Student: A histidine sits among the leucines and valine of one helix in this site. The target is a response regulator from Anatilimnocola floriformis, and the starting design is a 65-residue minibinder.

Target: MSVEGNDVLVIDDNSDSAHVLALLLRSWGYRARIAYSALEGLDAAKSSKPKCIVSDIGMPGMTGYDLARLIRQDDQLRDVPLIAFTAYSEPHEALKAGFDSHLVKTTDPLLIKDLLAKIVTMDKRLDQSEDLIKKQGEVIAEARDVMREVHKDVKEIKEELKEVKEDVGQIKKEIKEKS

Starting binder: MSERLREYERRFRAIKRKLEERVAEESGESREFYREALDIVRRREDNPDDPVGFYQIVLYVEPLV

This is the structural model for those sequences.
């Protein structure tokens, strides 16, 4: 199972996000390399061509969109599968920039595992099958639903924290006035 | 607080506890693997302002333990 074709390059300026994905990939038998910027990632890909690149888009300076365009212009790297891996769903812009797939960071890891297995075992010159395209659509749709629930929960947490902060402030004010 | 968030908080605490057990019980490369995961979990615990990162860590670390 450990073959040269299982090399996955993870590109994300958020160190914890990159590392947790790399640990997960390694647990599945992949070799996972990490780059913390688009430029570092491009340099790493040129130094040793990965089987697949998983990249965040919203990186400071050179974005993942810029990275995708540069990879697609490079004669040695243009055929490398690119997966956008983001906090927000941007599938239209990601595909336009040259990404083959788009996943949100809250995607079920089993769906990520299945997608990656299909990608790394698929010969690029045999073309991606209609099954892979359909699977990408299903994964994107499901991840979009999960992200919607996550954003709803984040909103509720922020409102609850605001209310707690206001309550604590009022209690502190009342304590101070009574002293 | 949503039921989903409370569930994820319970899962987060369980993950941390299991990682601490694995680090204490394992050796060599296995210990270092779990140590790296535990370091990530602890950094997230110290930085609560990244809710997407919180969910990502729970989802991705839970299968490791």
């Amino acid at each position: 199972m450990s073959v040269e074709g299982n090399d996955v390059l993870v590109i994300d300026d958020n160190s914890d996000s990159a590392h947790v994905l790399a640990l997960l990939l390694r647990s599945w038998g992949y070799r996972a390399r990490i780059a913390y910027s688009a430029l570092e990632g491009l340099d790493a890909a040129k130094s040793s061509k990965p089987k697949c690149i998983v990249s965040d888009i919203g990186m400071p300076g050179m974005t993942g969109y810029d990275l995708a365009r540069l990879i697609r212009q490079d004669d040695q790297l243009r055929d490398v599968p690119l997966i956008a891996f983001t906090a927000y769903s941007e599938p239209h812009e990601a595909l336009k920039a040259g990404f083959d797939s788009h996943l949100v960071k809250t995607t079920d890891p089993l769906l990520i595992k299945d997608l990656l297995a299909k990608i790394v075992t698929m010969d690029k010159r045999l073309d991606q099958s209609e099954d892979l395209i359909k699977k990408q659509g299903e994964v994107i749709a499901e991840a979009r639903d999960v992200m919607r629930e996550v954003h709803k929960d984040v909103k509720e947490i922020k409102e609850e924290l605001k209310e707690v902060k206001e309550d604590v402030g009022q209690i502190k004010k009342e304590i101070k006035e009574k002293s | 607080m949503s039921e989903r968030l409370r569930e994820y908080e319970r899962r987060f605490r369980a993950i941390k506890r299991k990682l601490e057990e694995r680090v204490a019980e394992e050796s060599g490369e296995s210990r270092e693997f779990y140590r790296e995961a535990l370091d990530i979990v602890r950094r997230r615990e110290d930085n609560p302002d990244d809710p997407v990162g919180f969910y990502q860590i729970v989802l991705y670390v839970e299968p490791l333990v």

How do they meet?

Tutor: Binder helix 2 lies along the target helix bearing that histidine, H19, while helix 3 reaches target L24 and the loop around K105. Every structure here, and every verdict on whether binding rises, falls or holds, comes from computation, not measurement.

Student: Is the effect of S2A on affinity positive, negative or null?

Tutor: Negative, in the prediction. Binder S2, in the opening loop, hydrogen-bonds to target D153. Alanine lacks the hydroxyl and makes no lasting contact, which may explain the loss.

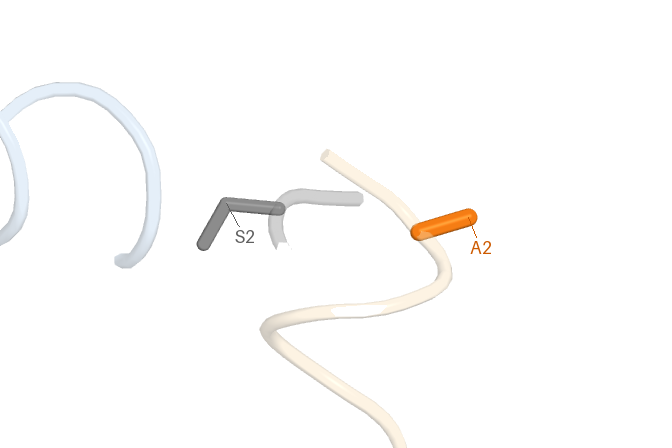
S2A, with the old binder laid onto the new pose and no target residue near enough to draw; close-ups show old side chains gray, new ones orange and target residues blue. Here and below, any dashes link polar atoms that lie close in one sampled model; the discussion ignores those that don't recur across predictions.

Student: Does the R43Q/V52L variant bind more tightly than the starting design?

Tutor: No, it is predicted to bind far less tightly. On helix 2, glutamine cannot keep R43's salt bridge and only grazes target D16. On helix 3, leucine loses V52's packing against target A87. Either swap could be responsible.

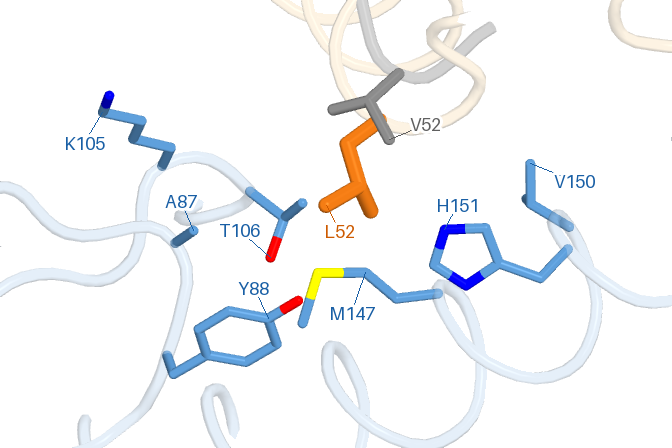
V52L, with target residues including A87, Y88, K105 and T106.

Student: What does L64A do to the strength of the complex?

Tutor: It greatly weakens the modelled complex. L64 ends helix 3 against target L23 and L24. Alanine is probably too small to cover those leucines, though this variant has no reliable placement to inspect.

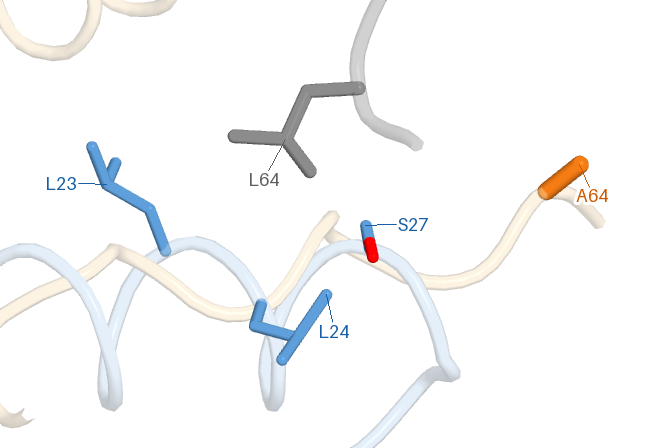
L64A laid onto the earlier pose, beside target L23, L24 and S27.

Student: How does M1H compare with the starting design?

Tutor: It probably underperforms by a wide margin. The binder's first residue has no stable target contact as methionine, and with histidine the binding arrangement becomes uncertain. The contacts don't explain why.

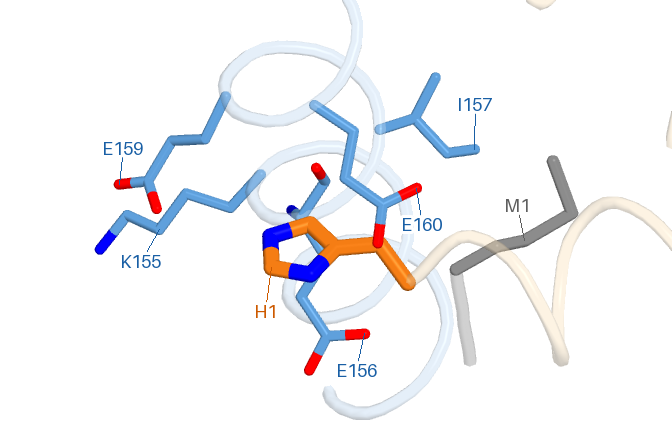
M1H laid onto the earlier pose, near target K155, E156, I157, E159 and E160.

Student: Does L59N reduce affinity?

Tutor: No, it raises predicted affinity, and this becomes the working design. On helix 3, leucine rests against target T106 and P109. Asparagine keeps the P109 contact and hydrogen-bonds to the T106 backbone. A polar side chain may suit this loop, whose backbone offers bonding partners.

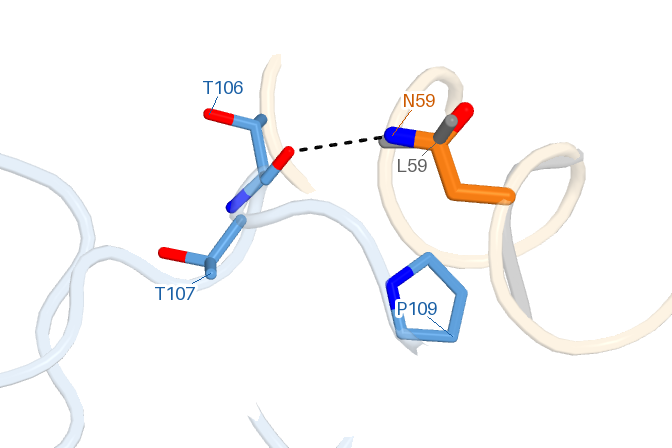
L59N, with target T106, T107 and P109.

Student: Is adding G53L neutral for binding?

Tutor: No, it is predicted to be beneficial, and we keep it. Glycine in helix 3 has no side chain to offer, whereas leucine packs against target D16. Binder V52 also reaches target K105, although N59 loses P109. The gain may come from added contact, a steadier helix, or both.

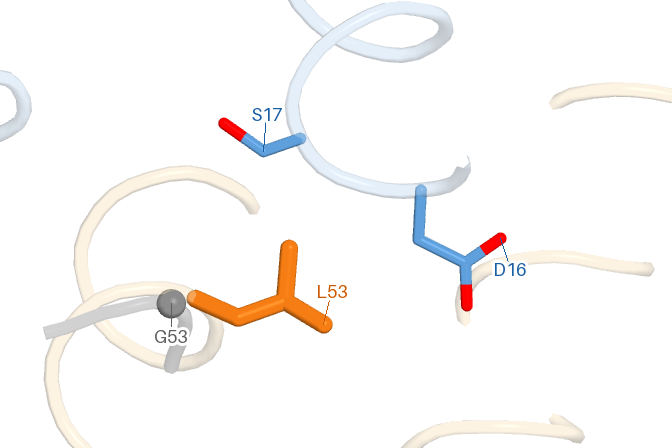
G53L, with target D16 and S17.

Student: Which way does F33Q move affinity?

Tutor: Sharply down, as computed. The F33 ring on helix 2 lies against target L23. Glutamine makes no sustained contact, and the binder sits differently. That exposed leucine seems to need a hydrophobic cover.

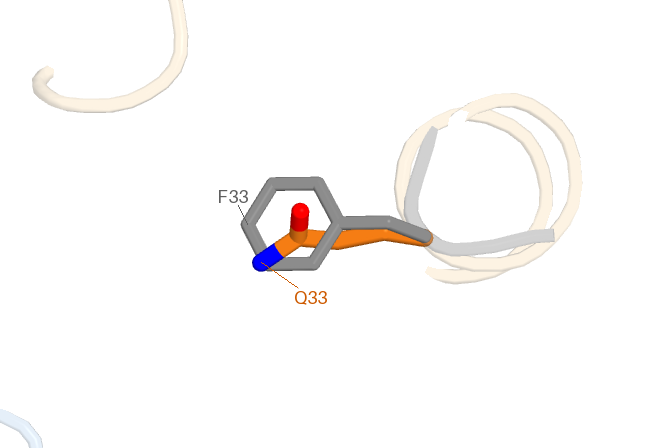
F33Q, with the old binder laid onto the new pose and no target residue close enough to show.

Student: Does V52I bind more tightly than the working design?

Tutor: No, about as tightly in the prediction, so valine stays. Isoleucine, similarly branched, keeps the contacts with target A87 and K105 and adds T106. An extra contact need not bring a gain.

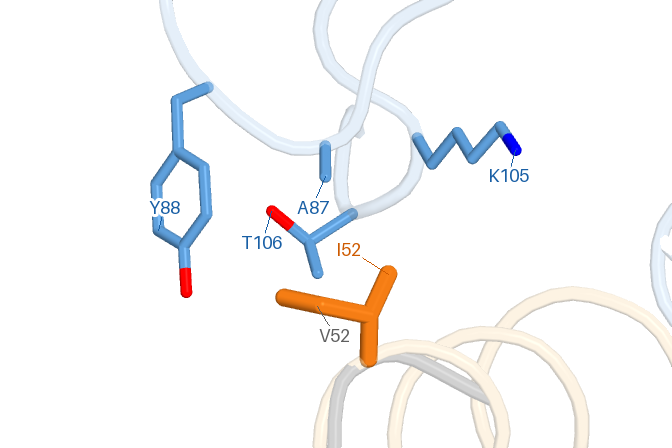
V52I, with target A87, Y88, K105 and T106.

Student: What does L5K/Y60Q do to the complex?

Tutor: It is predicted to strengthen it, and both swaps join the working design. Position 5, on helix 1, has no regular target contact either way. On helix 3, Y60 packs against target V20, L21, L24, F85 and I112 and hydrogen-bonds to the K105 backbone. Glutamine keeps V20, L24 and that bond. Meanwhile binder L53 and Q56 gain contacts with target S17, and V61 reaches V20. A slimmer side chain may let the helix settle closer, but the two swaps cannot be credited separately.

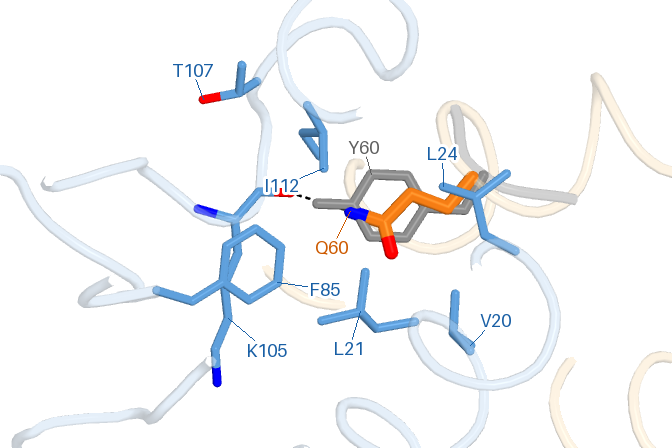
Y60Q, with target residues including V20, L24, F85 and K105.

Student: How does E36D/Q56E measure up to the working design?

Tutor: It probably falls far short. On helix 2, the shorter aspartate still touches target H19 and L23 but loses E36's hydrogen bond to the histidine. On helix 3, Q56 bonds to target S17 twice over, including its backbone; glutamate, lacking the amide's donor, loses the backbone bond. The binder also shifts, and either swap could contribute.

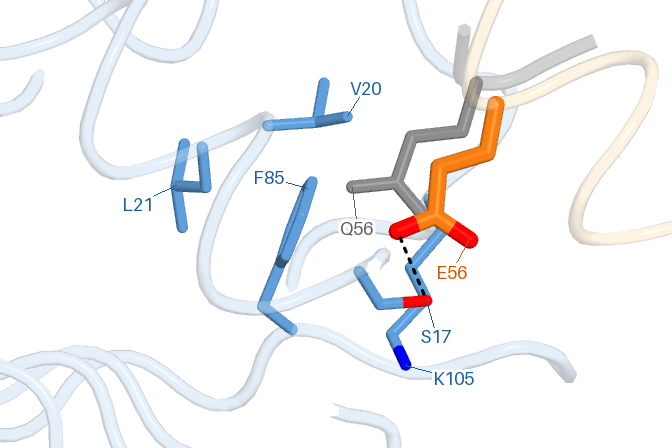
Q56E, with target S17, V20, L21, F85 and K105.

Student: Does K18E lower affinity?

Tutor: Yes, the predicted drop is large. Neither lysine nor glutamate at this helix 1 position holds a target contact, yet the binder docks differently. Reversing the charge might disturb the binder itself, but the contacts give no answer.

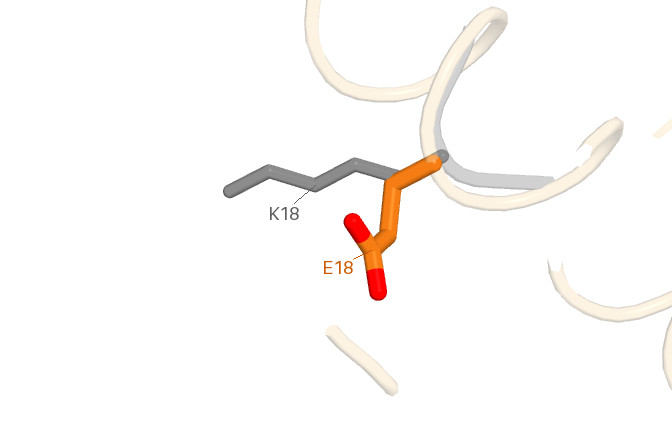
K18E, with the old binder laid onto the new pose and no target residue within drawing range.

Student: Is E36Q a neutral change?

Tutor: No, it is computed to be very detrimental. E36 hydrogen-bonds to target H19 and leans on L23; with glutamine, no dependable complex emerges. Since the length is nearly unchanged, the carboxylate seems to matter. The earlier aspartate kept the charge but may have lacked the reach.

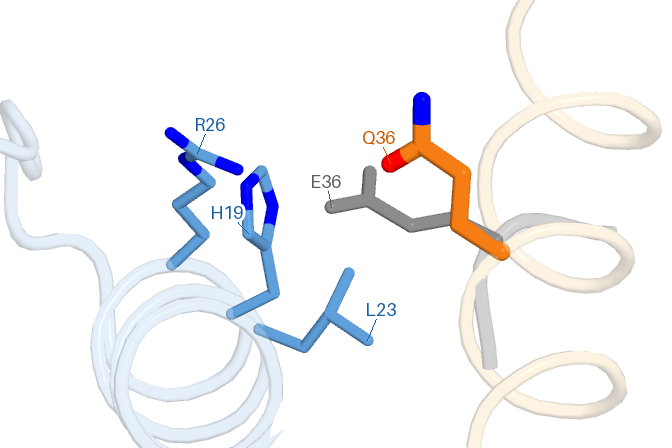
E36Q laid onto the earlier pose, near target H19, L23 and R26.

Student: Is the effect of L64I positive, negative or null?

Tutor: Essentially null in the prediction, so leucine stays. Isoleucine covers the same target L23 and L24. Taken with the alanine variant, this suggests hydrophobic bulk matters more here than exact branching.

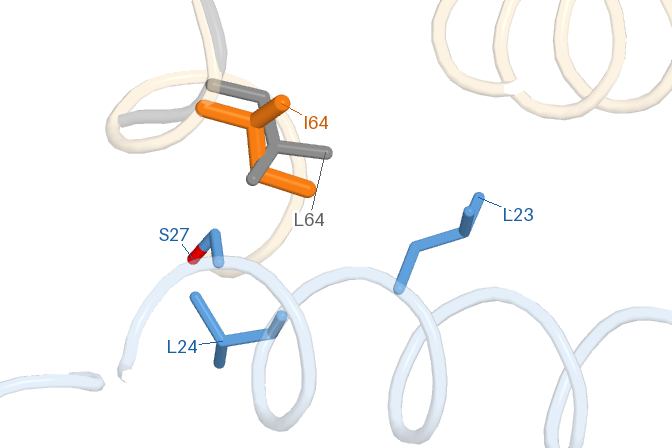
L64I, with target L23, L24 and S27.

Student: Does A37L/R44V bind more tightly than the working design?

Tutor: No, less tightly, as modelled. Both swaps are on helix 2. Leucine packs against target L23, which alanine only brushes, while position 44 makes no persistent contact before or after. However, binder Q60 loses its bond to target K105, and P63 leaves target L24 and P109. Added bulk might displace helix 3, though R44V could also be the cause.

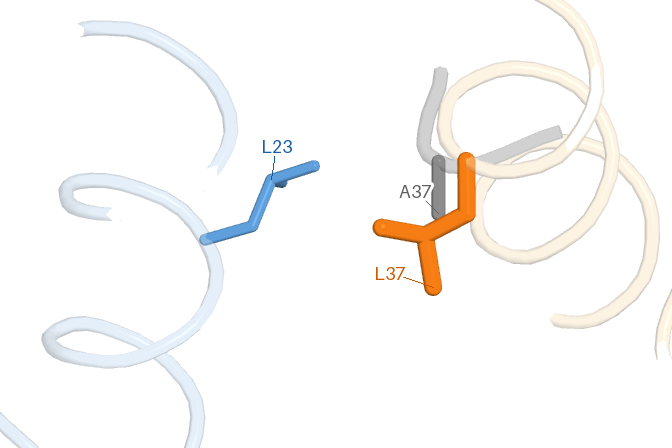
A37L, with target L23.

Student: What does Y55W do to the strength of the complex?

Tutor: It weakens the predicted complex. Both rings pack against target T106 from helix 3, so the larger tryptophan finds no new partner. The contacts leave the loss unexplained.

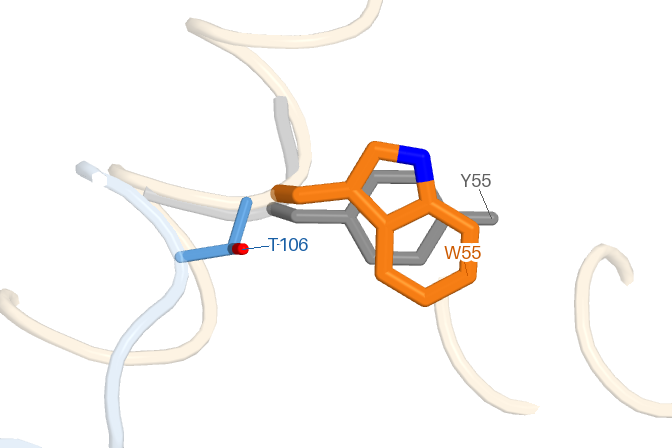
Y55W, with target T106.

Student: How does N59Q compare with the working design?

Tutor: It probably matches it, and asparagine stays. The longer glutamine loses the bond to the target's T106 backbone and only skims T106 through P109. So that bond appears dispensable, and the earlier gain may owe more to replacing leucine with something polar.

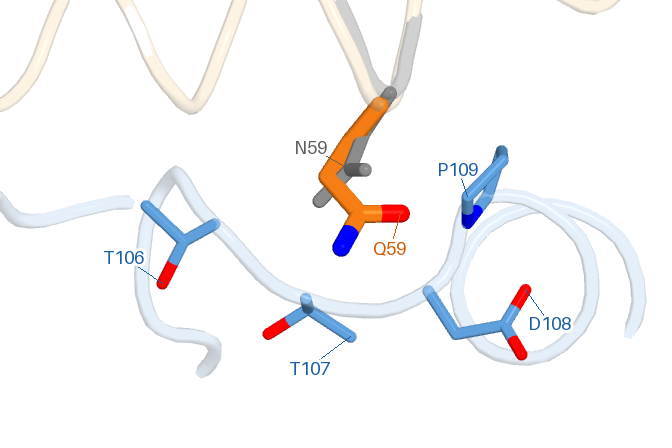
N59Q, with target T106, T107, D108 and P109.

Student: Does A37P/Q56N reduce affinity?

Tutor: Yes, predicted affinity falls steeply. Proline packs against target L23 but tends to distort helices, and binder F33 and L64 both lose that leucine. The shorter asparagine keeps one hydrogen bond to target S17 but misses its backbone, while binder Q60 trades its backbone bond from target K105 to L21. Neither swap can be blamed alone.

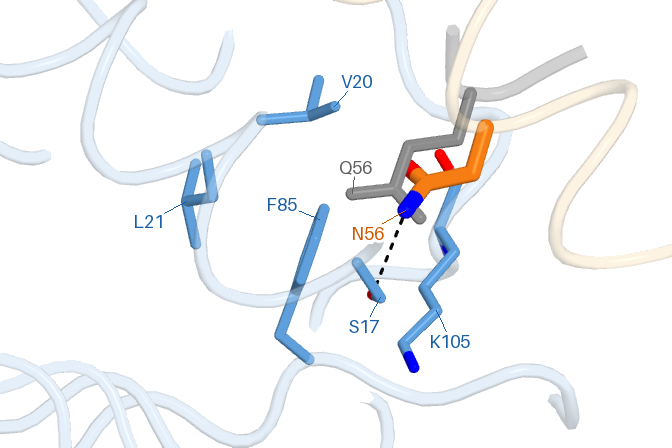
Q56N, with target S17, V20, L21, F85 and K105.

Student: Which design comes out best overall?

Tutor: The one carrying L5K/G53L/L59N/Y60Q. It is predicted to bind far better than the start, with a confidently modelled interface.

Final binder: MSERKREYERRFRAIKRKLEERVAEESGESREFYREALDIVRRREDNPDDPVLFYQIVNQVEPLV

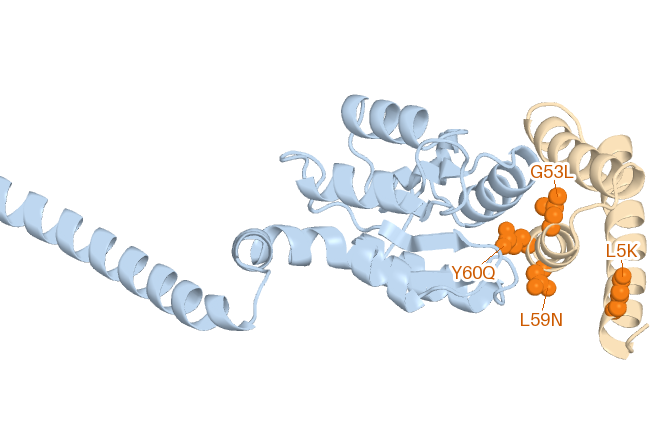
The final complex, with the target pale blue, the binder pale orange and side chains that differ from the start as orange spheres.

Student: What does this target want from a binder?

Tutor: The predictions favor hydrophobic cover for target L23 and L24, from phenylalanine at binder position 33 and leucine or isoleucine at 64. They favor glutamate at 36 for target H19, and leucine over glycine at 53, beside target D16 and S17. Along the target's loops, they favor valine or isoleucine at 52, tyrosine over tryptophan at 55, and a polar amide at 59.

On evidence from paired swaps only, they also favor arginine at 43 for target D16, glutamine at 56 for S17, glutamine at 60 for the K105 backbone, and alanine over leucine or proline at 37. They argue against shrinking 64, making 33 polar, removing the charge at 36, or assuming that residues without target contacts, such as binder M1 and K18, are free to change.